Designing a minibinder against PurS

The target is phosphoribosylformylglycinamidine synthase subunit PurS from Leptospirillum.

Target sequence: MNRSSEQQTHMVKATILIRVREGILDPQGQAVLQVLHDMGENEVQDVRIGKIVEILLPESVASSGKIDTWCAGFLANPLVESFEIRSIEPVLRSSVGA

Starting binder: GSESEEDFELKRAKVEDGYLTFIIEAPNGNEAIVRAPIEKKPDENTEWEVDVDVEDEKLREEYKKIVRRIAHKKGPIYYEILKKGYERNHQ

Predicted starting complex, target first:
Amino acid sequence: MNRSSEQQTHMVKATILIRVREGILDPQGQAVLQVLHDMGENEVQDVRIGKIVEILLPESVASSGKIDTWCAGFLANPLVESFEIRSIEPVLRSSVGA
Amino acid sequence: GSESEEDFELKRAKVEDGYLTFIIEAPNGNEAIVRAPIEKKPDENTEWEVDVDVEDEKLREEYKKIVRRIAHKKGPIYYEILKKGYERNHQ
């Protein structure tokens, strides 16, 4: 019988951390730090704020360097931010409601 | 008995302490950690460092063989994903 072909796509979840580079002022962190100091929490010495980006994509696309391209191109500002791929997790099969 | 690769599950890949590191779930809730230095792309000659939390020596050696095969298959792919990002942030 002719069945529609099903290809098992190897999907991964990439977790990326984007942070203000060491030595660069972190305006969001400074604003939060000031709020904490205004509240009397003067023992707090620093606050650093970043982004976590989670991307679900085929393993083959990830291995072609696309994540790095997207991070360098628009997810992070290369002048003031750095990025790090924290982990790659293969996507486990989940129950399918359809 | 022999186990097959389908009974093992790659849970996570990362770079830790300069090592491309795989965390693999083995049968019966056991865990394997497999790694090699990140500075060189894995190939057929890569000597993967393997730690498996199985006490039985025969079973442990069997599991080590299986997870090394997984690492050989996945290593080049995950190296390409992780080495570029690592180099940007640690160079």

All structures and binding effects described here are computed predictions, and none has been measured.

1. Does changing the binder by Tyr78Trp and Asn89Ile raise, lower or preserve predicted binding? It lowers it. In the binder's second helix, Tyr78 hydrogen-bonds to target Glu59 and rests against it and Ile88, while Asn89 hydrogen-bonds to the backbone of target Phe83. The mutant cannot be placed reliably, and neither change can be blamed alone. The starting binder remains the working design.

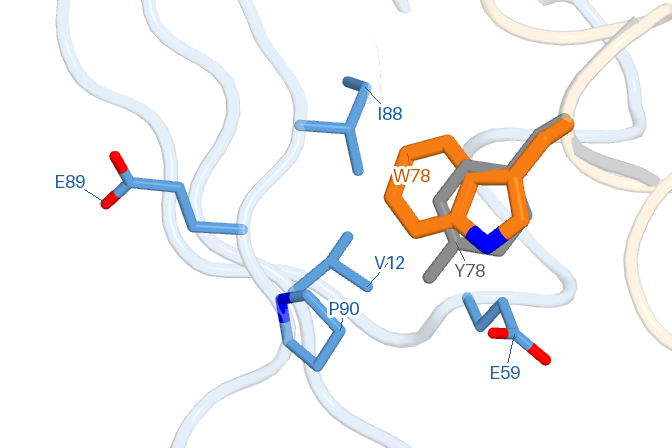
Tyr78Trp laid onto the earlier pose near target Glu59 and Ile88, with the old side chain gray, the new one orange and target residues blue. Here and below, any dashes link polar atoms that lie close in one sampled model; the text goes by what most predictions agree on, which may be fewer bonds.

2. Following Leu10Tyr, how does the binder compare with the working design? It is predicted to bind worse. Leu10, on the binder's first strand, lies against target Pro90. A larger, more polar ring may suit that spot poorly, although the mutant's pose is too uncertain to tell.

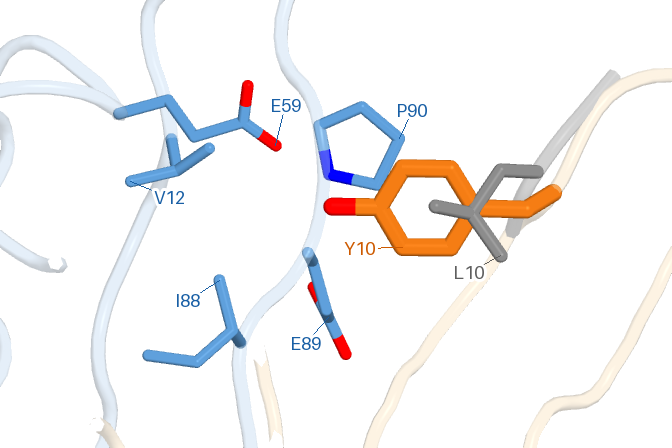
Leu10Tyr, with target Ile88, Glu89 and Pro90.

3. True or false: Arg12Pro weakens predicted binding? True, it does. Binder Arg12 lies along target Ser87 and Glu89, forming a salt bridge with the latter. No dependable pose emerges, but proline removes the charge and may distort the strand just where binder Ala13 pairs with the backbone of target Ile88.

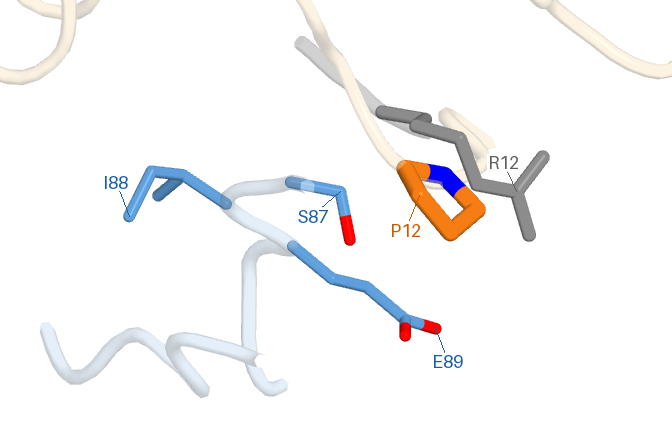
Arg12Pro, with target Ser87, Ile88 and Glu89.

4. What would you expect Ile77Lys with Leu82Phe to do to binding? The prediction is that they strengthen it. On the second helix, Lys77 keeps isoleucine's contact with target Glu59, adds a salt bridge to it and reaches Ser63. Phe82 covers target Ile85 and Ile88, as leucine does, with a larger nonpolar surface. Binder Gly85 also gains a backbone hydrogen bond to target Asp68. Either change could be responsible, and both enter the working design.

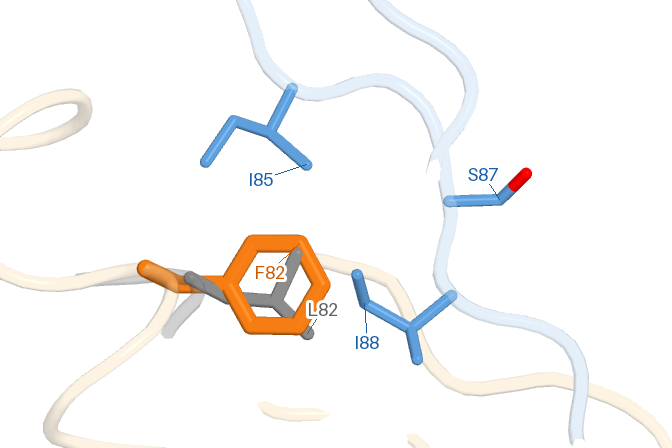
Leu82Phe, with target Ile85, Ser87 and Ile88.

5. Does Lys77Gln raise, lower or preserve modelled binding? It roughly preserves it. Glutamine gives up the salt bridge to target Glu59 but still touches that residue and forms hydrogen bonds with Ser63, which may compensate. Binder Asn89 loses its bond to the backbone of target Phe83. The working design keeps lysine.

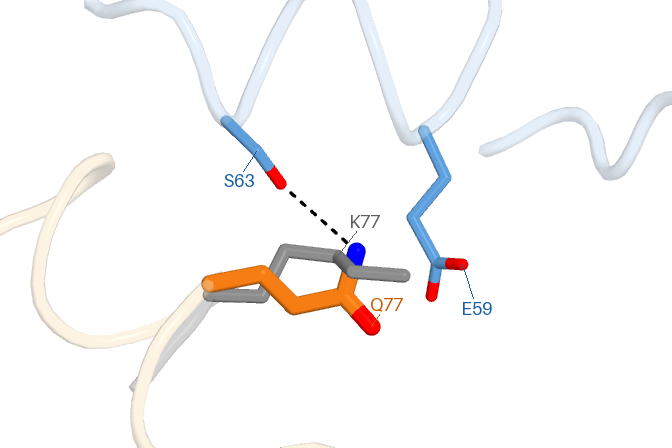
Lys77Gln, with target Glu59 and Ser63.

6. After Ile81Trp and Lys84Asn, how does the binder compare with the working design? Its predicted binding is far worse. Binder Ile81 nestles among target Ala62, Ser63 and Ile88, and Lys84, a helical turn later, leans on target Asp68. Tryptophan may be too bulky or asparagine too short, but the changes come together and yield no trustworthy pose.

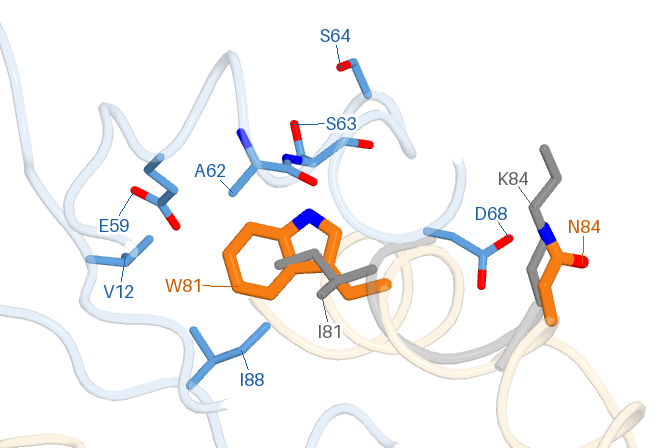
Ile81Trp and Lys84Asn, with target Ala62, Ser63, Asp68 and Ile88.

7. True or false: Lys77His makes for a weaker predicted binder? True. Histidine still touches target Ser63 but loses Glu59, salt bridge included, and binder Gly85 loses its backbone bond to target Asp68. Unlike glutamine, histidine gains no hydrogen bonds in exchange, which may explain their different outcomes.

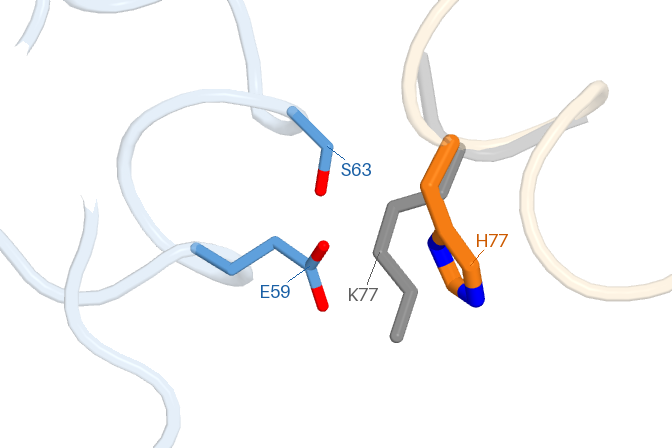
Lys77His, with target Glu59 and Ser63.

8. What, if anything, should Gly85Gln do to binding? It is predicted to strengthen it. Glycine offers only its backbone bond to target Asp68, whereas glutamine lies across target Glu84 and Ile85 and hydrogen-bonds to the Ile85 backbone. These contacts, perhaps helped by glutamine's greater preference for helices, seem to outweigh the loss of binder Asn89's bond to target Phe83. Gln85 is carried forward.

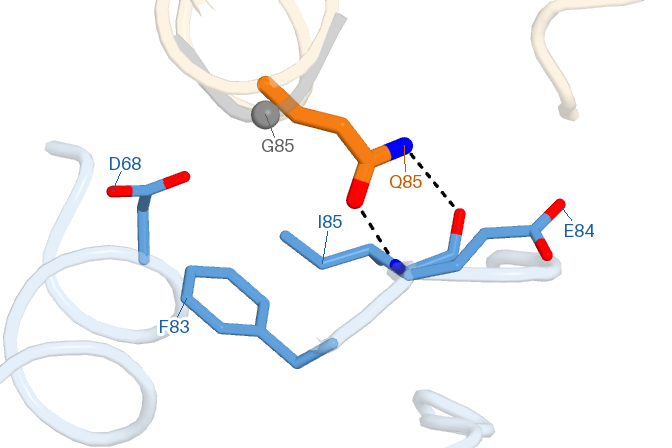
Gly85Gln, with target Asp68, Phe83, Glu84 and Ile85.

9. Will Ser2Asn raise, lower or preserve computed binding? It leaves it about the same. This position is in the binder's first helix, where neither small polar side chain makes lasting contact with the target. Serine stays.

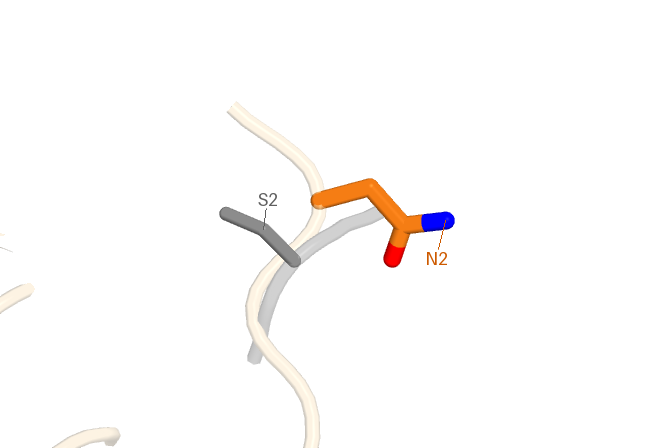
Ser2Asn, with no target residue close enough to draw.

10. With Arg88Val, how does the binder measure up to the working design? It is predicted to bind far worse. Late in the second helix, Arg88 forms a salt bridge with target Asp68 and presses against Phe83. Short, uncharged valine keeps no stable contact, suggesting that reach, charge or both matter here.

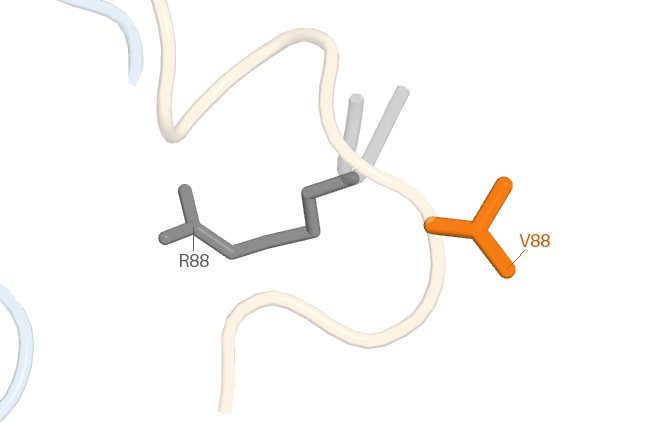
Arg88Val, with the old binder laid onto the new pose and no target residue close enough to draw.

11. True or false: Tyr78Ala with Arg88Gln weakens predicted binding? True, and by a wide margin. Alanine lacks the ring and hydroxyl with which Tyr78 meets target Glu59 and Ile88, and glutamine lacks the charge that pairs with target Asp68. The mutant's placement is uncertain, and the loss cannot be divided between the changes.

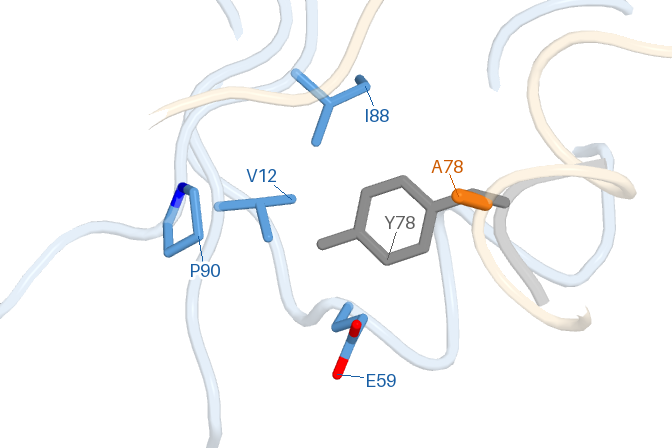
Tyr78Ala, with target Val12, Glu59, Ile88 and Pro90.

12. Following Arg12Val, where does the binder stand against the working design? Its modelled binding is worse. Valine only grazes target Ser87, Ile88 and Glu89, and the salt bridge to Glu89 is gone. Since valine suits strands well, this result and the proline one together suggest that arginine's side chain itself contributes.

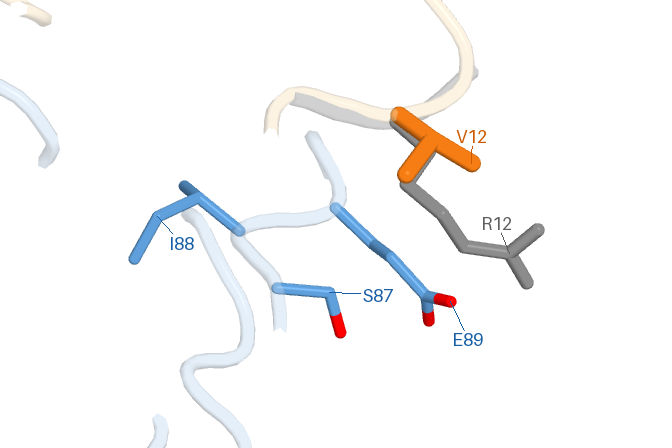
Arg12Val, with target Ser87, Ile88 and Glu89.

13. What would you expect of Ile81Tyr? It greatly weakens predicted binding. In the working design, Ile81 touches target Ala62, Ile85 and Ile88, and tyrosine trades Ile85 for Ser63. Binder Gln85 gains a backbone bond to target Asp68, but binder Arg12 loses its salt bridge to target Glu89. Target Glu59 also loses its salt bridge with binder Lys74 and its hydrogen bond with Tyr78. The large ring probably pushes the partners out of alignment.

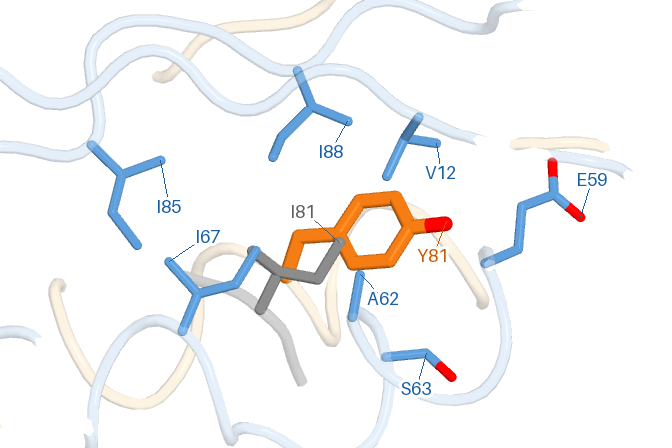
Ile81Tyr, with target Ala62, Ser63, Ile85 and Ile88.

14. Does Arg88Tyr raise, lower or preserve predicted binding? It lowers it sharply. Tyrosine could in principle lie against target Phe83, but it cannot replace the salt bridge to Asp68. With no reliable pose, we can only infer, as with valine, that the missing charge is costly.

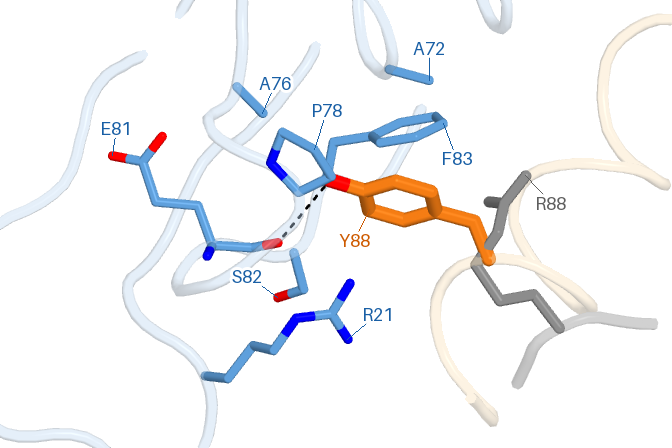
Arg88Tyr, with target residues including Glu81, Ser82 and Phe83.

15. After Tyr78Phe and Lys84Phe, how does the binder compare with the working design? It is computed to bind far worse. Phe78 still meets target Glu59 and Ile88 but lacks the hydrogen bond, and binder Lys77 loses its salt bridge to Glu59. Phe84 sets a nonpolar ring against target Asp68 in place of a positive side chain. Both acidic sites appear poorly served, though neither change is tested alone.

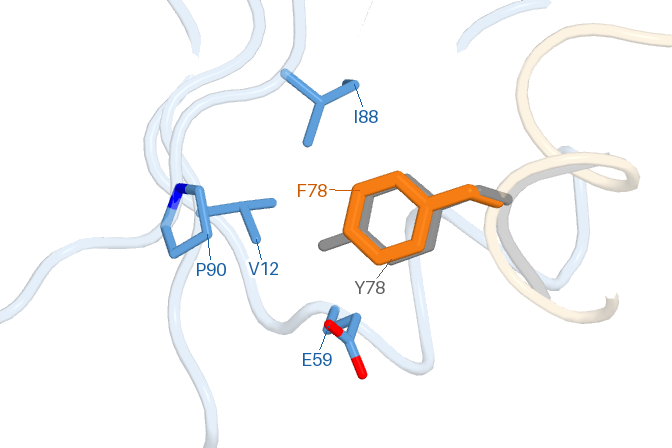
Tyr78Phe, with target Val12, Glu59, Ile88 and Pro90.

16. True or false: Ile38Met makes the predicted binding weaker? False, it becomes stronger. Position 38 lies in a binder loop, and neither isoleucine nor the more flexible methionine touches the target consistently, so the contacts do not explain the gain. Met38 joins the working design.

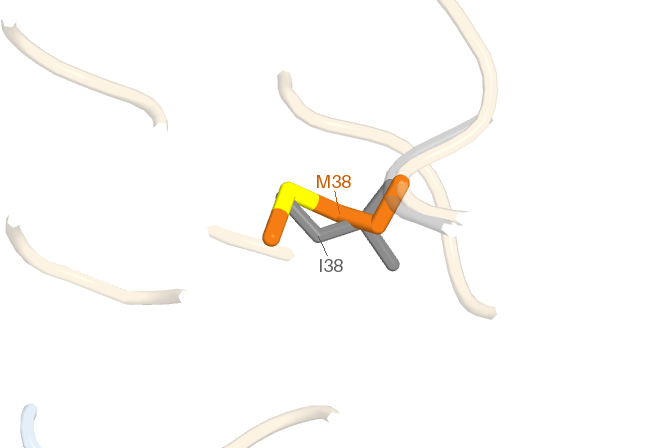
Ile38Met, with no target residue close enough to draw.

17. What, if anything, would you expect Lys84Arg to do to binding? Next to nothing, according to the prediction. Lysine simply rests on target Asp68, while arginine adds a salt bridge to it and hydrogen bonds to target Thr69 and the Gly65 backbone. The cost of shedding water and ordering a long side chain may cancel those gains. Lysine is retained.

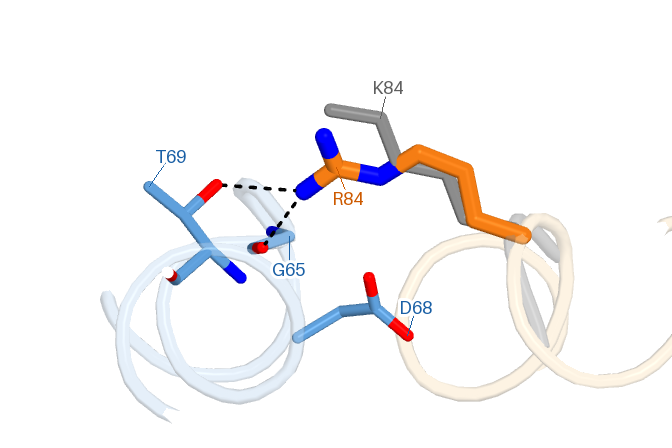
Lys84Arg, with target Gly65, Asp68 and Thr69.

The best design overall carries Ile38Met, Ile77Lys, Leu82Phe and Gly85Gln. It is predicted to bind far better than the starting binder, and its interface is modelled with confidence.

Final binder: GSESEEDFELKRAKVEDGYLTFIIEAPNGNEAIVRAPMEKKPDENTEWEVDVDVEDEKLREEYKKIVRRIAHKKGPKYYEIFKKQYERNHQ

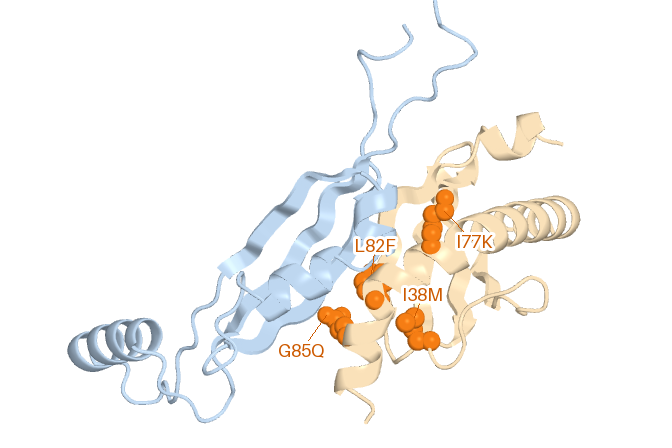
The final complex, with the target pale blue, the binder pale orange and side chains that differ from the start as orange spheres.

So what does PurS want from a binder? The predictions favor a nonpolar center flanked by positive charges. At the center, binder Ile81 and Phe82 together cover target Ala62, Ile85 and Ile88, while Tyr78 combines packing with a hydrogen bond to target Glu59. Alongside, binder Leu10 meets target Pro90, Ala13 pairs with the backbone of target Ile88, and glutamine at binder position 85 reaches the backbone of target Ile85.

Around this center, the favored design answers target Glu89 with Arg12, target Asp68 with Arg88 and a lysine or arginine at 84, and target Glu59 with Lys74 and Lys77, though glutamine serves about as well at 77. Binder Met38 is preferred for reasons the contacts leave open. The predictions argue against replacing Arg12 or Arg88 with uncharged residues, and against tyrosine at 10, histidine at 77 or a bulky ring at 81. They also suggest keeping Tyr78, although it is only ever replaced alongside another change.